# Designing a minibinder against Trypanosoma glucosamine 6-phosphate N-acetyltransferase

How does a small protein grip a surface that is partly greasy and partly polar? The site on this target, glucosamine 6-phosphate N-acetyltransferase from Trypanosoma, mixes valine, methionine and phenylalanine with arginine, glutamine and exposed backbone. A binder has to cover the hydrophobic patches without stranding polar groups that give up their water.

Target sequence, possibly a single domain: MPFVVRSSQDKGSALFRDAVSIRMRVFVQEQGVPVSIEQDDHNPSDIHFVLYEEDDPQQQQQHQQQRKSYPVGAARLRVVKHCGIHAYDAPVAKVERVCVLKPYRGKQCGVLLMRAVEKYAREKMGVSKLVLHSQTSVKNFYKNLGYYETSGEFIKADILHLTMSNM

Starting binder, 64 residues: RNFISDEEIKELFKLLENIKFKEAYEEIKKLSKDQREELIEYAKSDPWYYPIFEIIFEQIEKEQ

Predicted structure:
Amino acid sequence: MPFVVRSSQDKGSALFRDAVSIRMRVFVQEQGVPVSIEQDDHNPSDIHFVLYEEDDPQQQQQHQQQRKSYPVGAARLRVVKHCGIHAYDAPVAKVERVCVLKPYRGKQCGVLLMRAVEKYAREKMGVSKLVLHSQTSVKNFYKNLGYYETSGEFIKADILHLTMSNM
Amino acid sequence: RNFISDEEIKELFKLLENIKFKEAYEEIKKLSKDQREELIEYAKSDPWYYPIFEIIFEQIEKEQ
Repeated sequence: MPFVVRSSQDKGSALFRDAVSIRMRVFVQEQGVPVSIEQDDHNPSDIHFVLYEEDDPQQQQQHQQQRKSYPVGAARLRVVKHCGIHAYDAPVAKVERVCVLKPYRGKQCGVLLMRAVEKYAREKMGVSKLVLHSQTSVKNFYKNLGYYETSGEFIKADILHLTMSNM
Repeated sequence: RNFISDEEIKELFKLLENIKFKEAYEEIKKLSKDQREELIEYAKSDPWYYPIFEIIFEQIEKEQ
């Protein structure tokens, strides 16, 4: 099944509904993050990304059959001048809420999401420096993508995190 | 035993339609256990609303 990443700033979009639904399943249901902490989409400048698993192309040729795009991963991107205690001379892009549904882990889905976010930041925002707060348990995923640790550990929503950057 | 009204159900569904899950969580916390059971039975056949209500209910139960 082919995968595709789509993005939108529009919080009225089906994409945004898909993104928050995946975040509810991964962060709230699976990880136990309080809904009040997880649901914080108040910034209209945020860009939301969803990784979709697409239907078989042969099935898409049938006009009467509904094409189904199955949302399986999400991420959020915003421009910041600060991340933790770090202040930046120029704006950087912060990646947040990176998640993949459990059955789709180990299938390079996180890589596809991160590459699409990086491309968007570079091409649409003119920003090559990305920063993020990684859960400590998954820091090696980001290290394999060229990110490195820029802080010590800290607790967020009762989970250990650290700040990472690609440059 | 207090039943949940149709108006309360409509208001909760409107919150979910507008992706106001935090607000829905706070309103659902105010319901009794019986009212929450009634709400989930009402939503049970809806493939979008039911999973969201279930997640919210699970979190409320863990907090208690």

Every statement about binding rests on a computer's assessment of a predicted interface, so neither structures nor outcomes are measured. Each variant is built on the current lead, the best design so far, and compared with it.

## 1. Variant F21G

Q: Binder F21, in helix 2, packs against target V20, M24 and Q39. What happens when F21G removes its side chain?

A: Predicted affinity decreases, and the starting design remains the lead. The variant has no reliable modelled pose. Glycine probably leaves the hydrophobic patch uncovered, and it may loosen the helix too.

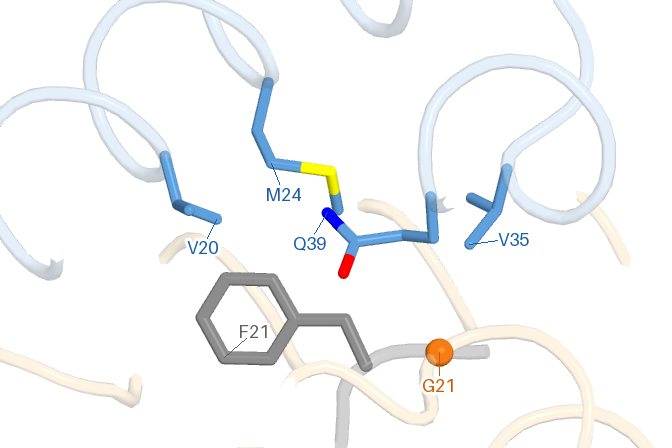
F21G near target V20, M24, V35 and Q39, with the old side chain gray, the new one orange and target residues blue. In every panel, a dashed line is a polar contact in that particular model; the discussion ignores those that don't recur across predictions.

## 2. Variant I19P

Q: Binder I19 sits in a loop and rests on target F16, R17 and V20. How does I19P fare?

A: The mutation is computed to be unfavorable and is dropped. No convincing complex emerges. Proline is hydrophobic too, but its ring is short and constrains the backbone, so it may fail to reach the same surface.

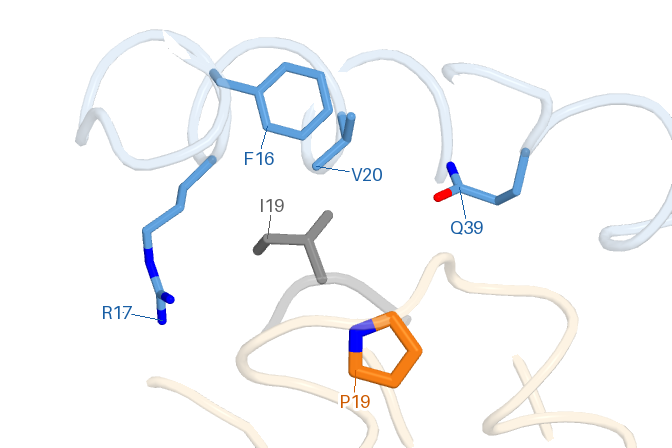
I19P, laid onto the earlier design's pose, near target F16, R17, V20 and Q39.

## 3. Variant E58Q

Q: Binder E58, in helix 4, hydrogen-bonds to target Q29. What follows when E58Q removes its charge?

A: Predicted affinity is essentially unchanged, and the lead keeps E58. The glutamine only grazes target Q29, which suggests that this hydrogen bond contributes little.

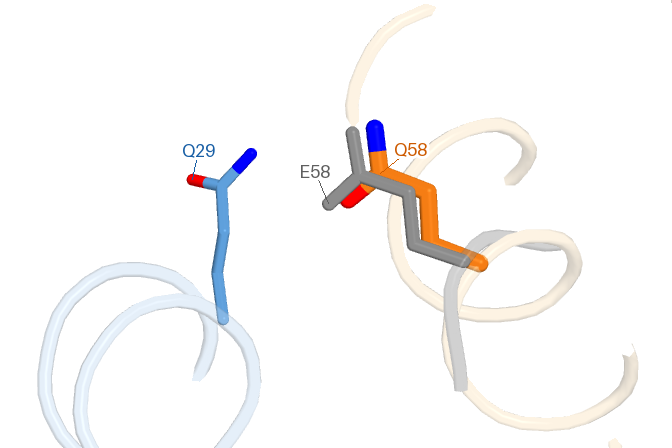
E58Q beside target Q29.

## 4. Variant I52V

Q: Binder I52, in helix 4, lies against target M24. What does shortening it by one carbon with I52V do?

A: It is expected to hurt, so isoleucine stays. The variant cannot be placed on the target with confidence. Hydrophobic packing depends on close contact, and valine may fall just short of the methionine.

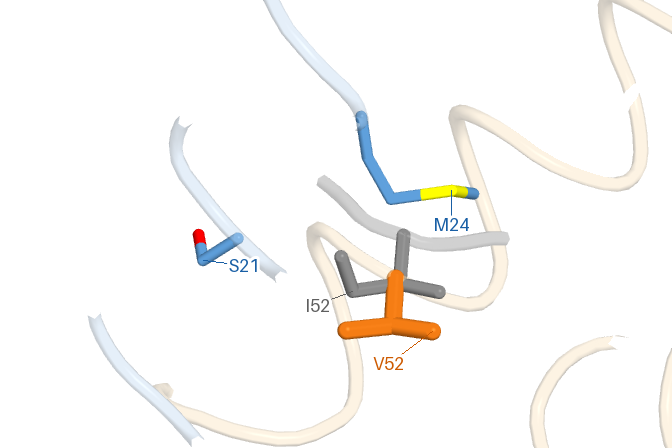
I52V near target S21 and M24.

## 5. Variant Y49F

Q: Binder Y49, in helix 4, has no consistent contact with the target. What is the effect of Y49F, which removes its hydroxyl?

A: Predicted affinity increases, and this variant becomes the current lead. F49 makes no lasting contact either, so the interface does not explain the gain. A less polar ring might settle better within the binder.

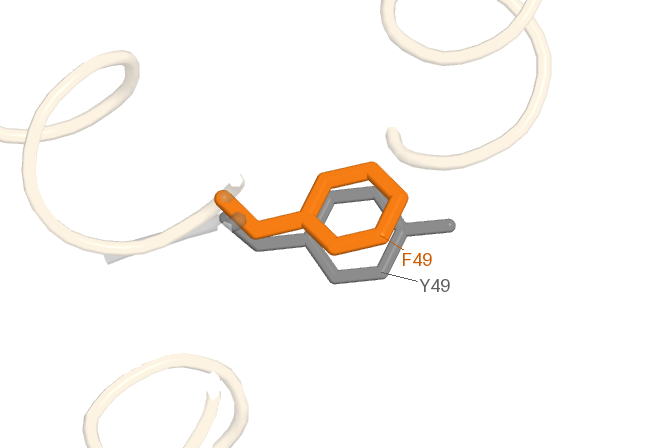
Y49F, with no target residue close enough to be drawn.

## 6. Variant W48Y

Q: Binder W48, in helix 4, packs against target R17 and hydrogen-bonds to its backbone. How does W48Y compare?

A: It is computed to be strongly unfavorable and is set aside. The model finds no dependable pose. Tyrosine is also aromatic and can donate a hydrogen bond, but its hydroxyl probably cannot occupy the spot held by tryptophan's ring NH.

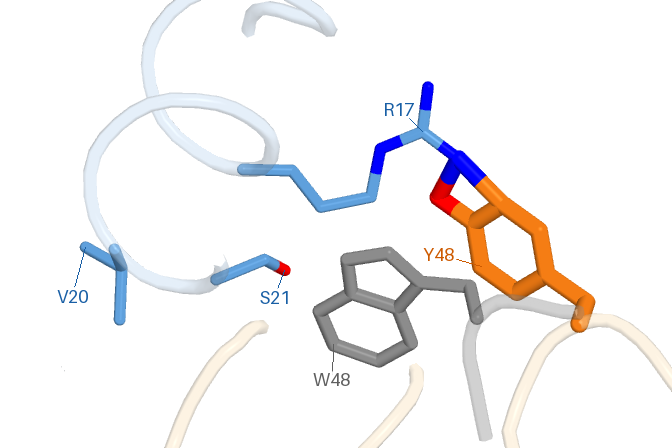
W48Y near target R17, V20 and S21.

## 7. Variant P51G

Q: Binder P51 lies in helix 4 and does not regularly touch the target. What does P51G bring?

A: The mutation is expected to help and joins Y49F in the current lead. Glycine adds no steady contact, so any explanation is indirect. Removing proline's rigid ring may let the helix position binder W48, I52 and I55 more comfortably.

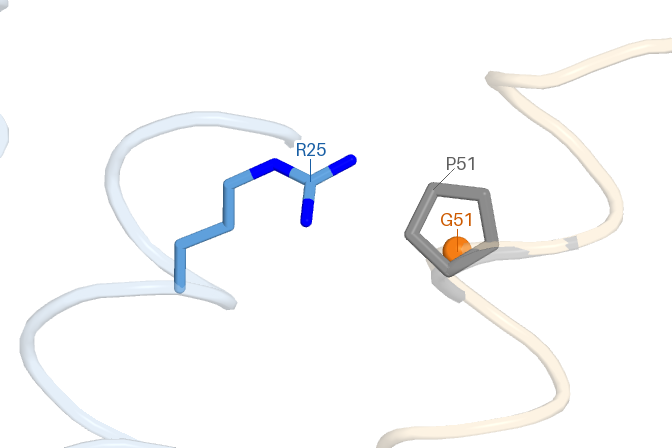
P51G near target R25.

## 8. Variant W48F

Q: Binder W48 still holds target R17 through packing and a backbone hydrogen bond. What happens with the purely hydrocarbon ring of W48F?

A: Predicted affinity decreases, and the lead keeps tryptophan. F48 packs against R17 but has no donor for the hydrogen bond, a likely cause of the loss. Binder I19 also loses a contact with target Q39.

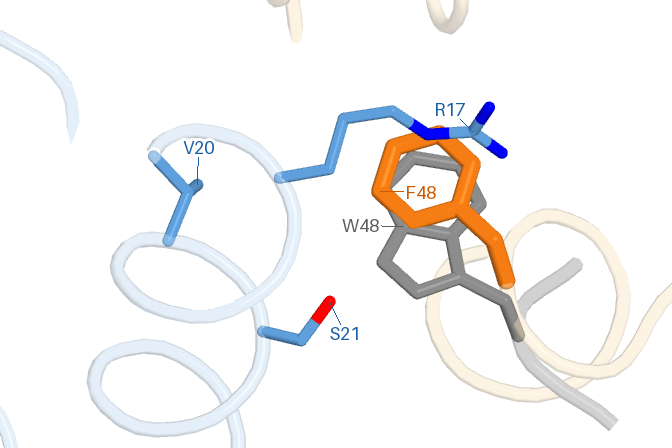
W48F near target R17, V20 and S21.

## 9. Variant I55F

Q: Binder I55, in helix 4, nestles among target M24, R25, V28 and Q29. How does the larger side chain of I55F fare?

A: It is expected to hurt badly and is not kept. No trustworthy bound arrangement is found. Isoleucine is closely surrounded here, and a rigid ring probably does not fit the same space.

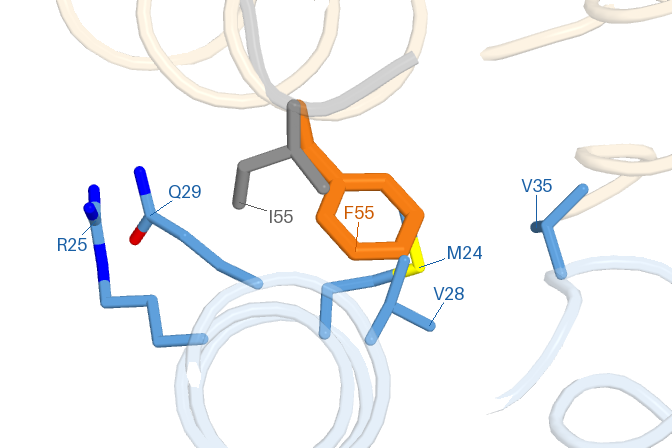
I55F, laid onto the earlier design's pose, near target M24, R25, V28, Q29 and V35.

## 10. Variant E8Q

Q: Binder E8, in helix 1, makes no persistent contact with the target. What comes of neutralizing it with E8Q?

A: The change is computed to be favorable, and the current lead now carries E8Q, Y49F and P51G. Q8 also stays off the target, so contacts offer no explanation. A shift in the binder's charge balance is one possibility.

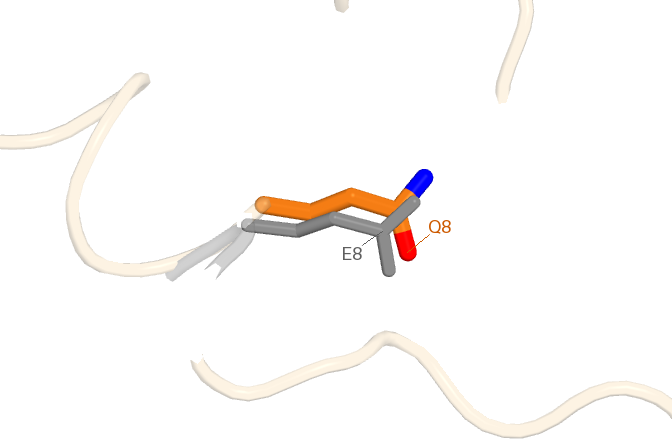
E8Q, with no target residue close enough to be drawn.

## 11. Variant W48F

Q: With Q8 in place, binder W48 retains its packing and backbone hydrogen bond at target R17. What does W48F do in this background?

A: Again it is expected to hurt, and W48 stays. Phenylalanine keeps the packing and loses the hydrogen bond, reinforcing the inference that an aromatic ring alone is not enough.

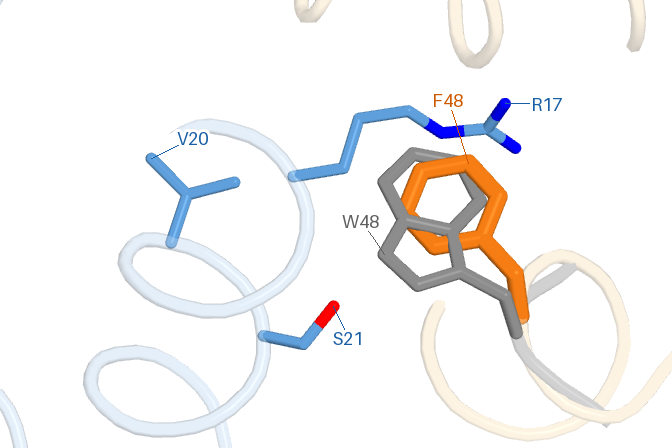
W48F beside target R17, V20 and S21.

## 12. Variant F21L with E58Q

Q: Binder F21 covers target V20, M24 and Q39, while binder E58 hydrogen-bonds to target Q29. How do F21L and E58Q perform together?

A: Predicted affinity increases, and both mutations enter the current lead. L21 keeps M24 and Q39 but gives up V20, and Q58 hydrogen-bonds to Q29. Leucine may fit the patch more easily than a rigid ring. E58Q alone was neutral in an earlier background, but F21L is not tested alone, so the gain belongs to the pair.

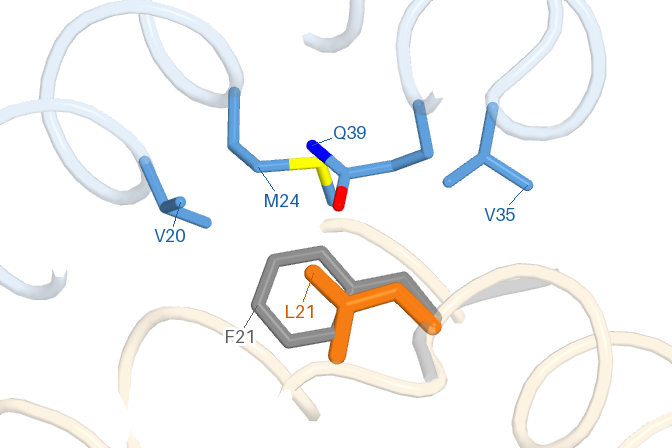
F21L near target V20, M24, V35 and Q39.

## 13. Variant L21G

Q: Binder L21 now leans on target M24 and Q39. What is the result of L21G?

A: Predicted affinity decreases sharply, so leucine stays. As with the earlier glycine here, the pose is uncertain. This position seems to need a side chain that fills the space against the methionine and supports helix 2.

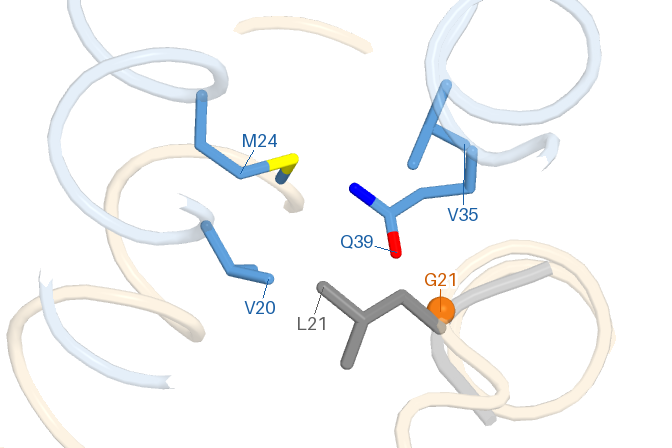
L21G, laid onto the earlier design's pose, near target V20, M24, V35 and Q39.

## 14. Variant I56F with Q59E

Q: In helix 4, binder I56 just brushes target M24, while binder Q59 hydrogen-bonds to the backbone of target V33 and V35 and packs against P34. What do I56F and Q59E do together?

A: The pair is computed to be highly unfavorable, and neither is kept. F56 packs against target M24 and V35, while E59 loses the backbone bonds and rests on target V28. Binder L21 gains contact with target V20, and binder K22 with target Q39.

Glutamine can both donate and accept hydrogen bonds, whereas charged glutamate only accepts, which may explain the lost bonds. The new ring could also crowd the interface, and the two effects cannot be separated.

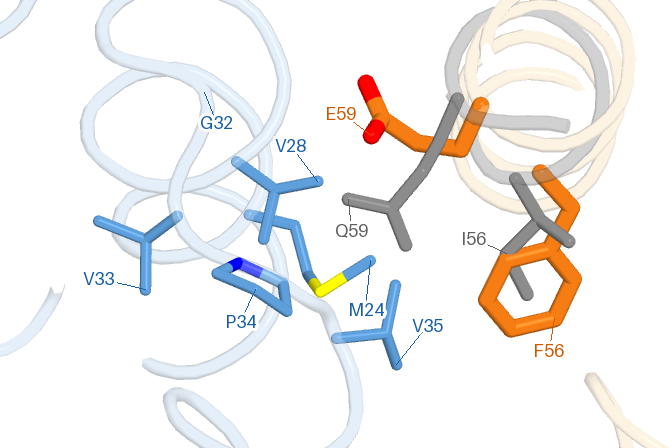
Q59E and I56F near target M24, V28, G32, V33, P34 and V35.

## 15. Variant L21Q with F49Y

Q: Binder L21 contacts target M24 and Q39, and binder F49 lightly touches target R17. What happens with L21Q and F49Y combined?

A: They are expected to hurt considerably, and the lead is unchanged. The model cannot settle on a pose. L21Q puts a polar amide against a hydrophobic patch, and F49Y undoes an earlier gain, so either or both may be responsible.

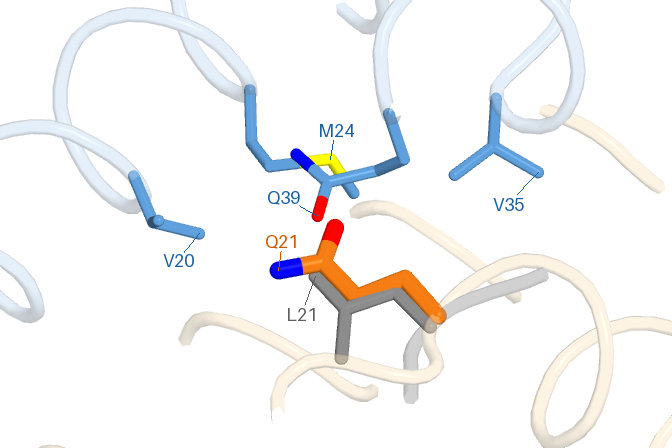
L21Q, laid onto the earlier design's pose, near target V20, M24, V35 and Q39.

## 16. Variant W48Y

Q: Binder W48 continues to pack on target R17 and bond to its backbone. How does W48Y fare in the current lead?

A: Predicted affinity decreases steeply, and tryptophan is retained. This time there is a pose, in which Y48 packs against R17 without the hydrogen bond. Added contacts from binder I19 to target R17 and binder L21 to target V20 do not compensate. Tryptophan's shape and donor placement both appear to matter.

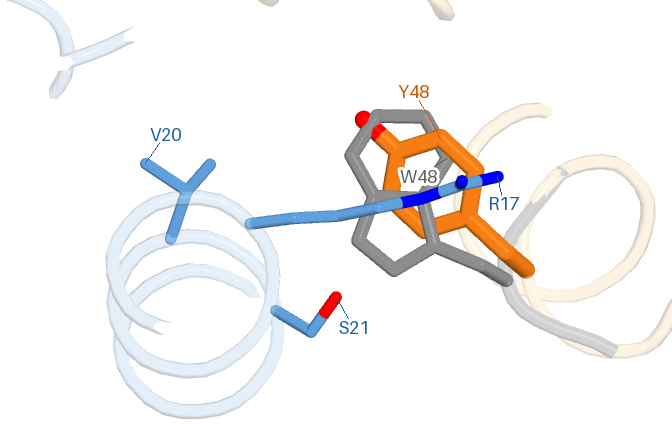
W48Y beside target R17, V20 and S21.

## 17. Variant L21W

Q: Binder L21 sits against target M24 and Q39. What does the much bigger side chain of L21W do there?

A: The mutation is computed to be very unfavorable and is discarded. Yet W21 touches target V20, M24, V35 and Q39, and the backbones of binder W21 and K22 both hydrogen-bond to Q39. These added contacts do not explain the loss. The bulky ring may strain the binder or disturb how it sits.

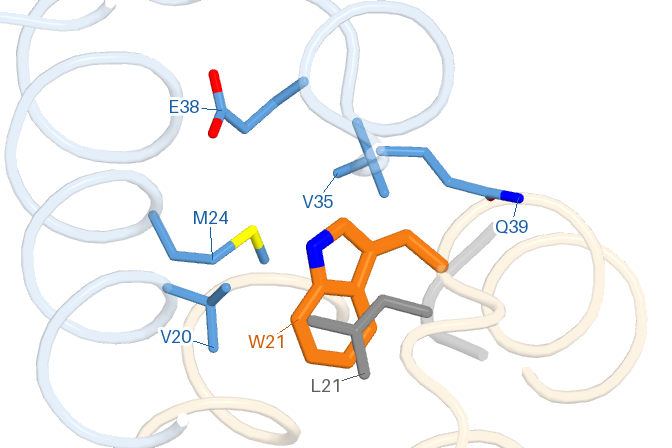
L21W near target V20, M24, V35, E38 and Q39.

## 18. Variant I19T with W48F

Q: Binder I19 packs against target F16 and V20, and binder W48 packs and hydrogen-bonds at target R17. How do I19T and W48F fare together?

A: A large decrease in affinity is predicted, and both are left out. T19 keeps only F16, while F48 packs against R17 without the backbone bond. W48F was already unfavorable alone. The smaller, more polar threonine may add to the loss, though its share is not isolated.

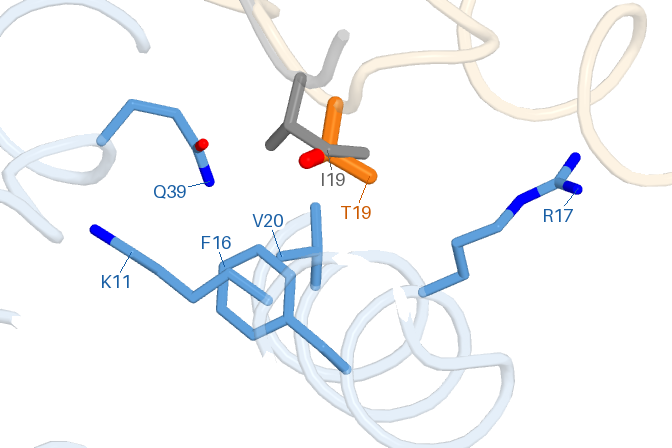
I19T near target K11, F16, R17, V20 and Q39.

## The final design

The best design comes from variant 12 and carries E8Q, F21L, Y49F, P51G and E58Q. Its interface is modelled with confidence, and its predicted binding is far better than that of the start.

Final sequence: RNFISDEQIKELFKLLENIKLKEAYEEIKKLSKDQREELIEYAKSDPWFYGIFEIIFQQIEKEQ

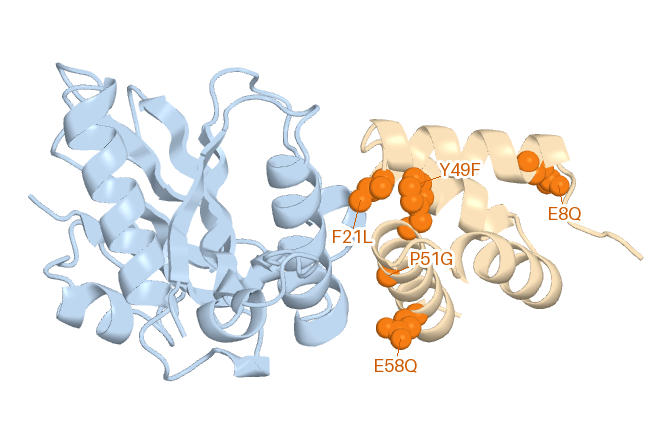
The whole final complex, with the target pale blue, the binder pale orange and the side chains that differ from the start as orange spheres.

## What this target wants from a binder

The predictions favor closely fitted hydrophobic side chains around target M24: leucine at binder position 21 and isoleucines at 52 and 55. Binder I19 extends this cover to target F16 and V20. Binder K22 and Y25 touch target S36 and V35 respectively, though neither is varied.

They also favor two hydrogen-bonding anchors on the target's backbone. Tryptophan at binder position 48 holds target R17, and glutamine at 59 holds target V33 and V35, although Q59 is only changed in a double mutant. Binder position 58 accepts glutamate or glutamine opposite target Q29. Binder Q8, F49 and G51 improve predicted binding with little or no direct contact.

On the binder, the predictions argue against glycine or tryptophan at 21, proline at 19, valine at 52, phenylalanine at 55 and smaller aromatic rings at 48. Polar replacements at 19 and 21 and glutamate at 59 are suspect, but appear only in pairs. At this site, the models reward a good fit more than extra contacts.